Designing a minibinder against an ApeI dehydratase-like domain

The surface our binder covers has an exposed strand edge, a short helix beside it, and loops bearing hydrophobic side chains. It belongs to an ApeI dehydratase-like domain-containing protein from Sneathiella sp. All the structures and binding effects here are computed, and none is measured.

Here is the target: MQSTSEITWSASPTEPRLTIVRQDGDVIELAFMVTEDLFQLQGHFPGEPVLPGVAQVDWAVKFARRYLGMTGDIARLGQLKFSQLIVGGSHIGLNLDWQREAGRLHFSYHKGEEVCSSGFFELTSP

And here is the starting binder, 63 residues long: DEDFRLRNLLRRIYELIERAFYRLFRRGDRDISIDADFHRDGTVSLNVNGVDYEIDGDEIREV

Structure prediction before any mutation:
Amino acid sequence: MQSTSEITWSASPTEPRLTIVRQDGDVIELAFMVTEDLFQLQGHFPGEPVLPGVAQVDWAVKFARRYLGMTGDIARLGQLKFSQLIVGGSHIGLNLDWQREAGRLHFSYHKGEEVCSSGFFELTSP
Amino acid sequence: DEDFRLRNLLRRIYELIERAFYRLFRRGDRDISIDADFHRDGTVSLNVNGVDYEIDGDEIREV
């Protein structure tokens, strides 16, 4: 009979379950559903689960480092825009484009063809 | 750990951004636009919708 590790004290996931839609060199398209059990949705906002903008920024960097092997310290965050809320239950695409020669990571979150958020990071060498 | 400065920035500006973002969206006002420069002395220059802030340690100060 089974694993007690599956029981009620399992922590909420801190990352979405990602699908790689495509990857071409330093450009990757990821997809995920914003499941309502995500840790980042807790307390945001009663009756209206919303993915915080800070989580979106954090995930963009984390996944660029993980899936593109991105290196360099963050020196600047530029043109960060939030245009639409990302609510629980949404199917979201995340585009990451590491412009290695320019030392920039561009990212955008999309719901279908609509941009929810976008921006870029400037990177330094380690 | 490589992103300690970014993560600290996000933690410190969380309430500024998320509460303003929610309020702006419900009123239909406009997008939230943010730029941030991470200086080597550990301070951060932050602009939110055209308003400049300086972040030094635990303090966020409108400039």
């Amino acid at each position: 009979m089974q694993s007690t590790s599956e029981i009620t004290w399992s922590a909420s996931p801190t990352e979405p379950r990602l699908t790689i839609v495509r990857q071409d060199g330093d450009v990757i398209e990821l997809a995920f559903m914003v499941t309502e059990d995500l840790f980042q949705l807790q307390g945001h906002f009663p009756g209206e689960p919303v993915l915080p903008g800070v989580a979106q920024v954090d995930w963009a960097v984390k996944f660029a480092r993980r899936y593109l092997g991105m290196t360099g310290d963050i020196a600047r965050l530029g043109q960060l825009k939030f245009s639409q809320l990302i609510v629980g239950g949404s199917h979201i695409g995340l585009n990451l484009d590491w412009q290695r020669e320019a030392g920039r990571l561009h990212f955008s979150y999309h719901k279908g063809e609509e941009v929810c958020s976008s921006g870029f990071f400037e990177l330094t060498s380690p | 750990d490589e992103d300690f400065r970014l993560r600290n920035l996000l933690r410190r500006i969380y309430e500024l951004i998320e509460r303003a973002f929610y309020r702006l969206f419900r009123r239909g006002d406009r997008d939230i636009s943010i730029d941030a420069d991470f200086h080597r002395d550990g301070t951060v220059s932050l602009n939110v919708n055209g308003v400049d802030y300086e972040i030094d340690g635990d303090e966020i100060r409108e400039v």

The binder's first strand pairs with the target's edge, from Ala75 to Phe82. Its first helix runs past the target's Arg65, Asp58 and Val54 toward Phe45 and Leu85. Every swap is made in the binder, and each trial is compared with the running best, initially this starting design.

Trial 1. With aspartate 3 to glutamate and isoleucine 32 to leucine, predicted affinity decreases. Leu32 keeps the backbone hydrogen bond and packing with the target's Phe82. The longer Glu3, however, gives up the salt bridge to the target's Arg65, and neighboring helix contacts loosen, which may account for the loss.

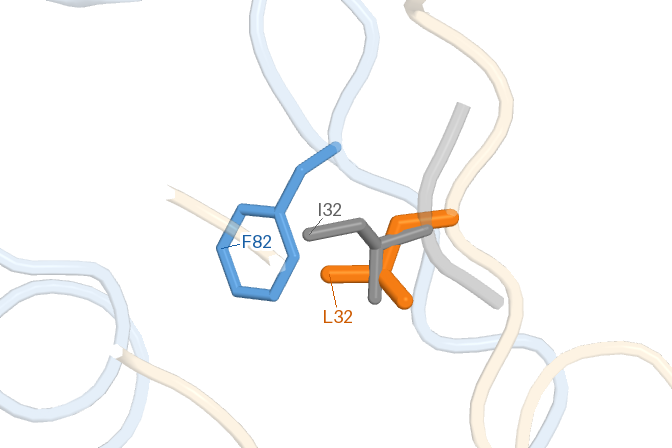
Isoleucine 32 to leucine beside the target's Phe82, with the old side chain gray, the new one orange and target residues blue. These views use one predicted model apiece and draw its polar contacts as dashes; the text goes by what most predictions agree on, which may be fewer bonds.

Trial 2. Leucine 6 to glutamine, phenylalanine 25 to threonine and aspartate 35 to glutamine have a strongly unfavorable predicted effect. No reliable pose emerges, so we can only consider what is removed: packing by Leu6 on the target's Val57, Val61 and Phe121, packing by Phe25 on its Leu85, and Asp35's salt bridge to its Arg76.

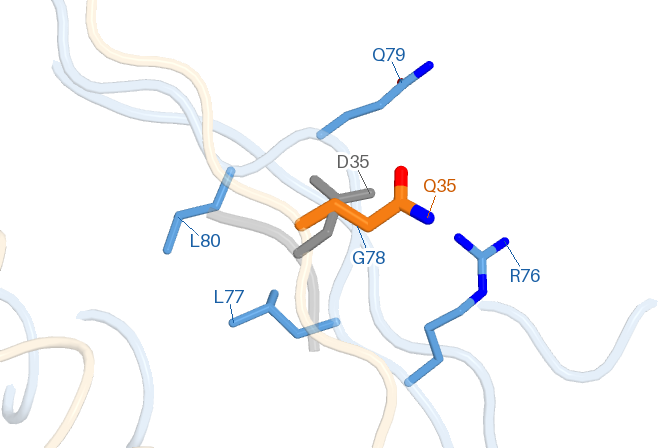
Aspartate 35 to glutamine, with the target's Arg76 through Leu80.

Trial 3. With arginine 7 to glutamine, isoleucine 34 to leucine and aspartate 37 to serine, the modelled hold is about the same. Gln7 replaces a salt bridge to the target's Asp58 with a hydrogen bond, Ser37 drops one to its Arg76, and Leu34 adds packing on its Leu77. Either those bridges matter little or the packing compensates. We keep the starting design.

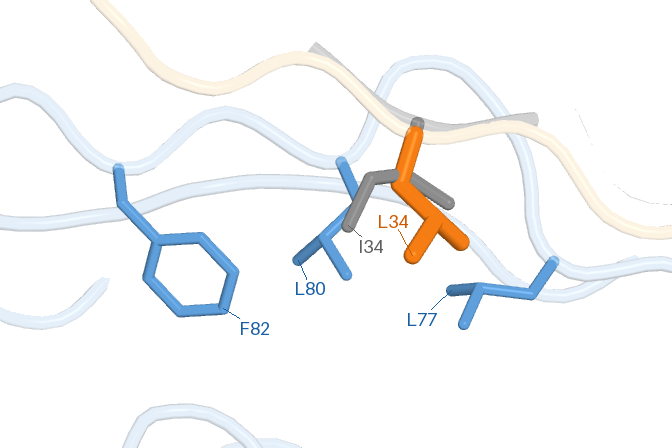
Isoleucine 34 to leucine, with the target's Leu77, Leu80 and Phe82.

Trial 4. The mutant with tyrosine 22 to glutamine and phenylalanine 38 to tyrosine is expected to bind less avidly. Gln22 still rests on the target's Phe45. But where Phe38 lay against the target's Ile74, Ala75 and Arg76, with a backbone hydrogen bond to Ala75, Tyr38 only grazes the strand. Perhaps the added hydroxyl fits poorly here.

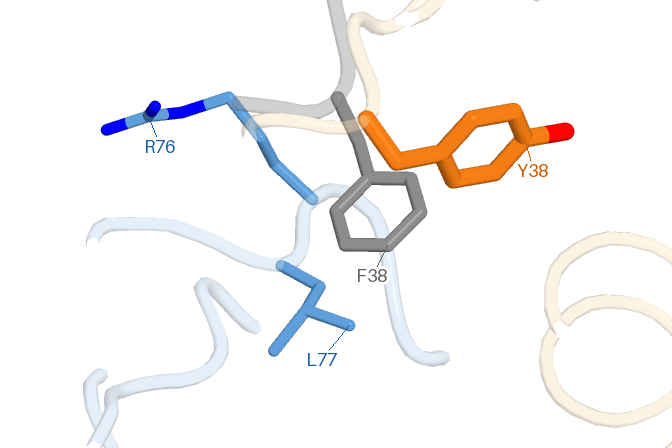
Phenylalanine 38 to tyrosine near the target's Arg76 and Leu77, with the old binder laid onto the new pose.

Trial 5. After leucine 10 to arginine, phenylalanine 21 to valine and phenylalanine 25 to valine, predicted affinity is lost. Arg10 trades some packing for a salt bridge to the target's Asp58, while Arg7 loses its own. Both valines hardly reach the target's Leu85, and position 21 leaves its Phe82. Shrinking two rings together plausibly leaves this hydrophobic patch underfilled.

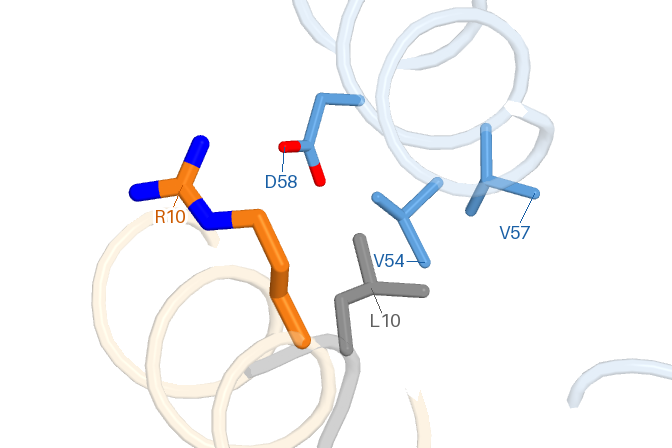
Leucine 10 to arginine, with the target's Val54, Val57 and Asp58.

Trial 6. Arginine 7 to serine, phenylalanine 21 to tyrosine and phenylalanine 38 to tyrosine reduce computed engagement of the target. Tyr21 actually gains hydrogen bonds, to the target's Gln56 and the backbone of its Leu51 and Ile86. But Ser7 loses Asp58 on the target, and Tyr38 keeps only its backbone bond. New contacts at one site need not pay for losses elsewhere.

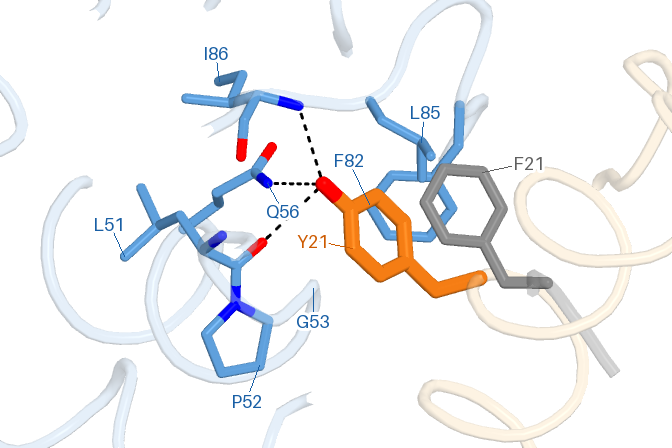
Phenylalanine 21 to tyrosine, with target residues including Leu51, Gln56, Phe82 and Ile86.

Trial 7. Following aspartate 35 to glutamate and phenylalanine 38 to tyrosine, predicted affinity falls. The pose shifts, and Glu35 pairs with the target's Lys81 instead of Arg76. Tyr38 now bonds to the target's Leu77 instead of Ala75, and Ile34 takes over the bond to Phe82 from Ile32. The strand seems to have slipped by two residues, even though its charge is conserved.

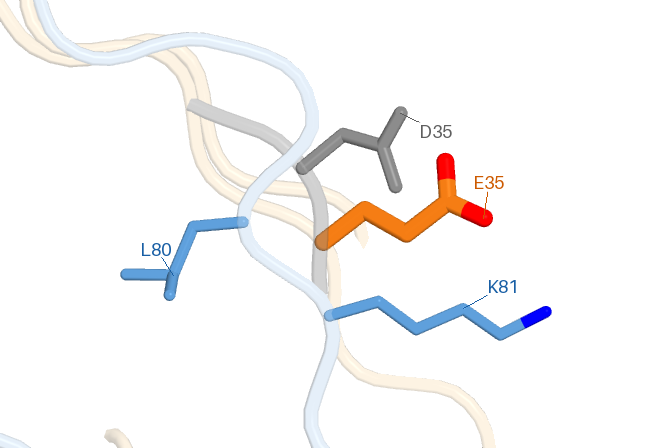
Aspartate 35 to glutamate near the target's Leu80 and Lys81, with the old binder laid onto the new pose.

Trial 8. For aspartate 35 to glutamate, alanine 36 to serine and aspartate 37 to serine, the computed effect on binding is very unfavorable. The complex cannot be placed with confidence. Both aspartates had bridged to the target's Arg76, and Ala36 had bonded to the backbone of its Leu77, so altering all three may unsettle the strand pairing.

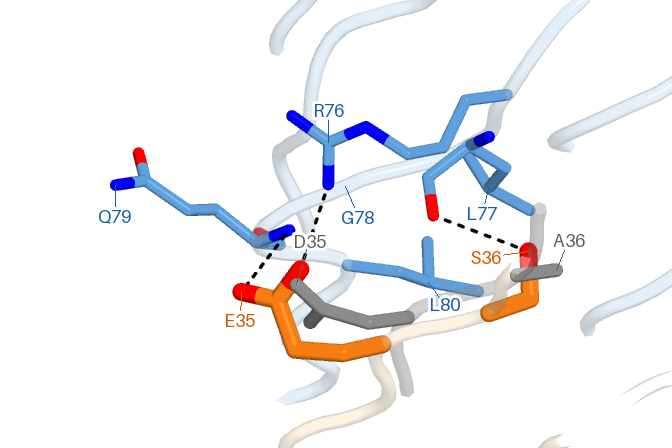
Aspartate 35 to glutamate and alanine 36 to serine, with the target's Arg76 through Leu80.

Trial 9. With aspartate 31 to glutamate and isoleucine 32 to leucine, the predicted hold tightens. Asp31 merely leaned on the target's Ser83, whereas the longer Glu31 forms a salt bridge with its Lys81, which also gains a hydrogen bond from the binder's Ser33. Leu32 preserves the old contacts, so the glutamate is the likelier contributor. Both swaps enter the running best.

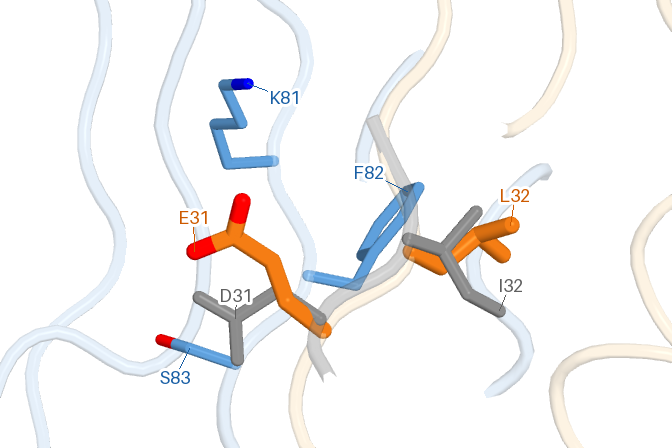
Aspartate 31 to glutamate and isoleucine 32 to leucine, with the target's Lys81, Phe82 and Ser83.

Trial 10. The mutant with phenylalanine 25 to lysine and phenylalanine 38 to methionine is predicted to bind about as the running best does. Lys25 leaves the target's Glu48 but still packs on its Leu85, presumably through its hydrocarbon stem. Met38 reproduces the ring's contacts with the target's Ile74 and Ala75, suggesting that aromaticity is optional there. Neither swap is kept.

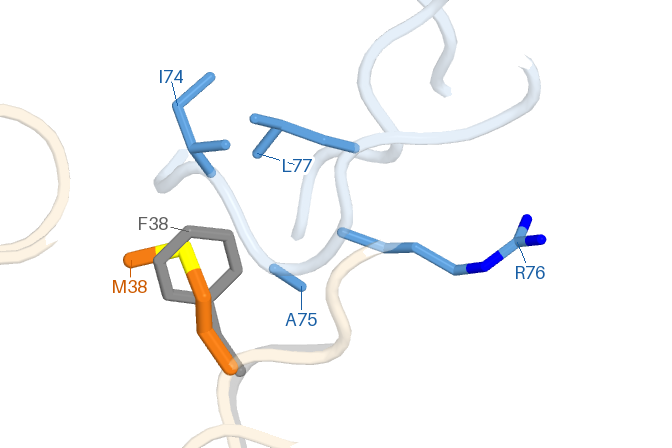
Phenylalanine 38 to methionine, with the target's Ile74 through Leu77.

Trial 11. With leucine 10 to arginine, tyrosine 22 to glutamine and leucine 24 to tryptophan, modelled affinity is gained. Leu24 scarcely reached the target's Phe82, but the broad indole of Trp24 covers Phe82, Ser83, Gln84 and Leu85. Gln22 stays on the target's Phe45, now joined by Phe21 and Phe25. This packing probably outweighs the contacts that positions 10 and 3 lose. All three swaps go forward.

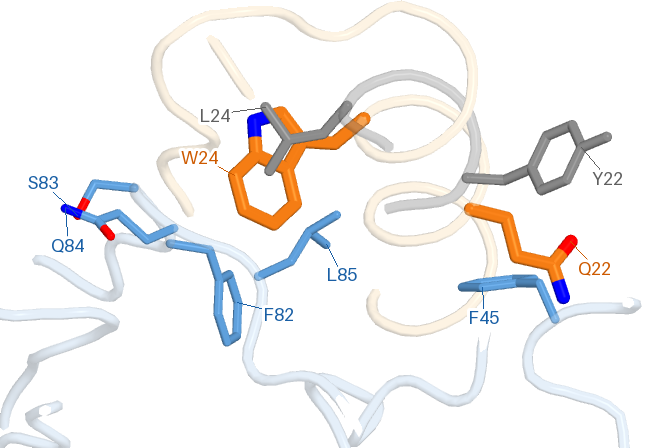
Leucine 24 to tryptophan and tyrosine 22 to glutamine, with the target's Phe45 and Phe82 through Leu85.

Trial 12. Phenylalanine 4 to glutamate, serine 33 to asparagine and valine 44 to alanine improve predicted engagement. Asn33 packs on the target's Lys81 where serine made a hydrogen bond, and the other two positions have no stable target contact before or after. Small gains appear elsewhere, including Phe25 on the target's Val50, but the contacts do not really explain the result. This becomes the running best.

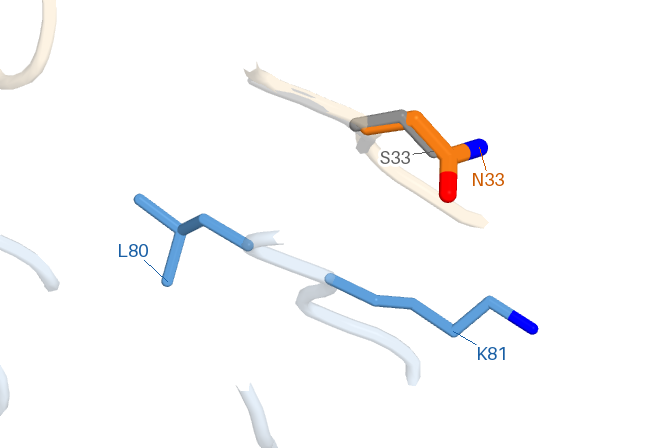
Serine 33 to asparagine, with the target's Leu80 and Lys81.

Trial 13. Following tyrosine 14 to leucine and phenylalanine 25 to isoleucine, computed affinity is roughly maintained. Leu14 only brushes the target's Val57, where tyrosine packed. Ile25 keeps the target's Phe45 and Leu85 but loses Glu48 and Val50. The binder's Glu18 trades the target's His44 for backbone hydrogen bonds at Gly53 and Val54, perhaps compensating. The running best stands.

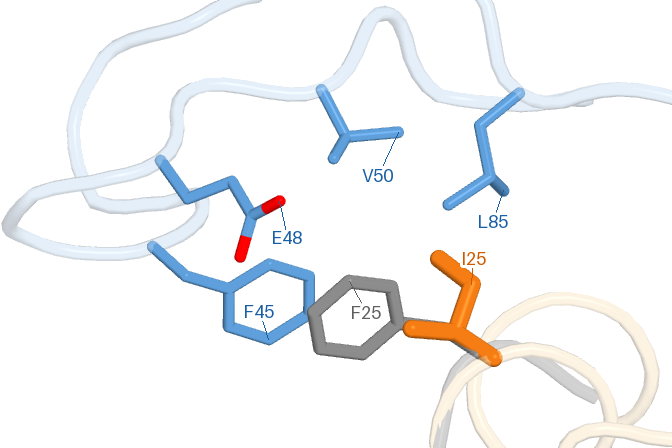
Phenylalanine 25 to isoleucine, with the target's Phe45, Glu48, Val50 and Leu85.

Trial 14. Glutamate 31 to phenylalanine, leucine 32 to methionine and phenylalanine 38 to histidine are predicted to harm binding severely. Met32 keeps its contacts, and Phe31 still touches the target's Lys81 but cannot form the salt bridge. The more polar His38 loses packing on the target's Ile74. Weakening both ends of the paired strand could explain so large a drop.

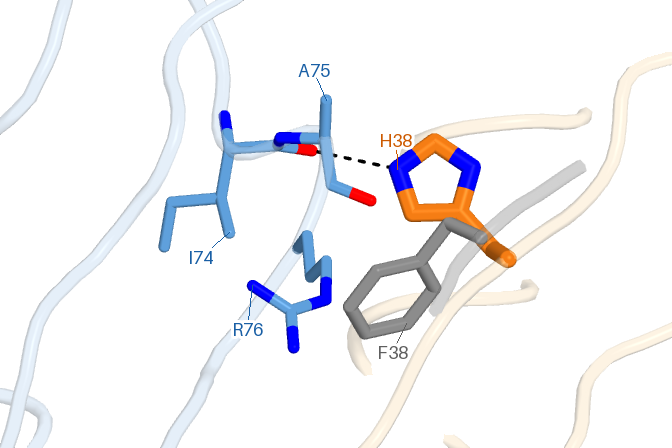
Phenylalanine 38 to histidine, with the target's Ile74, Ala75 and Arg76.

Trial 15. With tryptophan 24 to phenylalanine and phenylalanine 25 to asparagine, the modelled hold loosens. Phe24 no longer reaches the target's Gln84, and Asn25 loses its Glu48 and Val50. Isoleucine lost those same two contacts without evident cost, so the smaller ring at 24, asparagine's polarity, or both may be responsible.

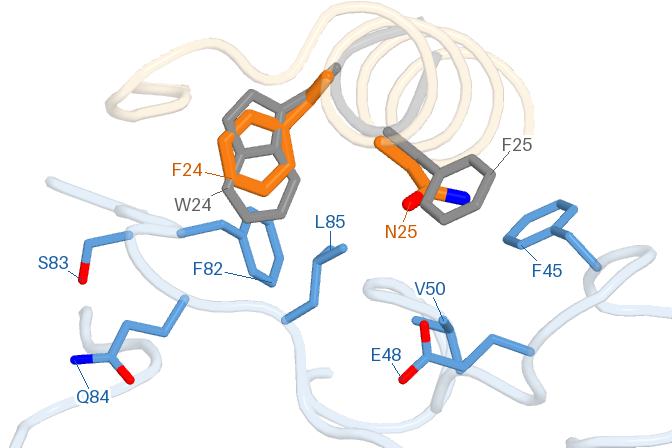
Tryptophan 24 to phenylalanine and phenylalanine 25 to asparagine, with target residues including Phe45, Val50, Gln84 and Leu85.

Trial 16. The mutant with asparagine 33 to glutamine, isoleucine 34 to leucine and phenylalanine 38 to leucine is expected to bind much like the running best. Gln33 stays on the target's Lys81 and Leu34 on its Leu80. Leu38 loses the target's Ile74 but keeps Ala75. With the backbone bonds intact, these similar side chains seem tolerated, though none is kept.

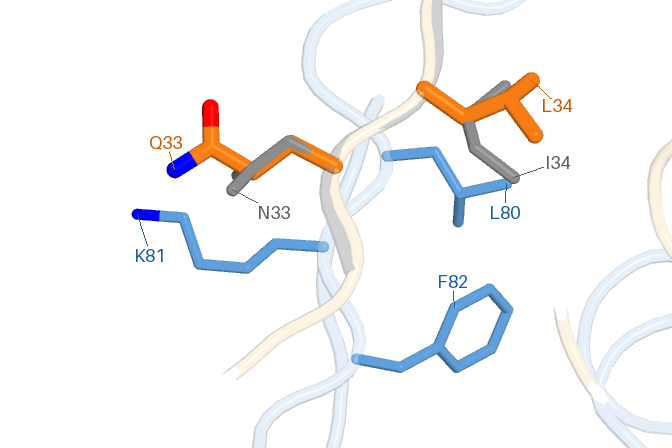
Isoleucine 34 to leucine and asparagine 33 to glutamine, with the target's Leu80, Lys81 and Phe82.

The overall best is the design from trial 12, which carries the eight swaps of trials 9, 11 and 12. It is predicted to bind far better than the start, with a confidently modelled interface.

Here is its sequence: DEDERLRNLRRRIYELIERAFQRWFRRGDRELNIDADFHRDGTASLNVNGVDYEIDGDEIREV

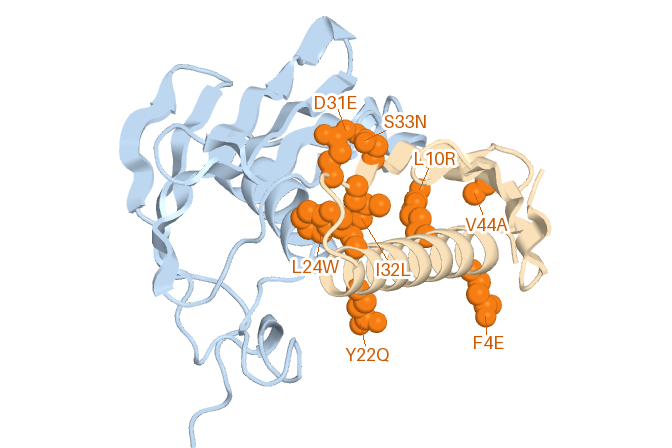
The final complex, with the target pale blue, the binder pale orange and side chains that differ from the start as orange spheres.

So what does this target want? Remembering that no swap was tried alone, the predictions favor a strand held in register, with binder positions 32, 34, 36 and 38 bonded to the backbone of the target's Phe82, Leu80, Leu77 and Ala75. They favor aliphatic side chains at 32 and 34, and a nonpolar one at 38, where phenylalanine, methionine and leucine all serve. Two acids complete the strand: Glu31 for the target's Lys81, and the short Asp35 for its Arg76.

On the binder's helix, the predictions favor Phe21, Trp24 and a sizeable side chain at 25, together covering the target's Phe45, Val50, Phe82 and Leu85. Ile17 packs on the target's Val54 and Leu80, while the early salt bridges of the helix appear less essential. The changes to avoid are those seen only in designs predicted to bind worse: tyrosine or histidine at 38, replacement of Asp35 or Phe21, loss of the charge at 31, a smaller ring in place of Trp24, and valine, threonine or asparagine at 25.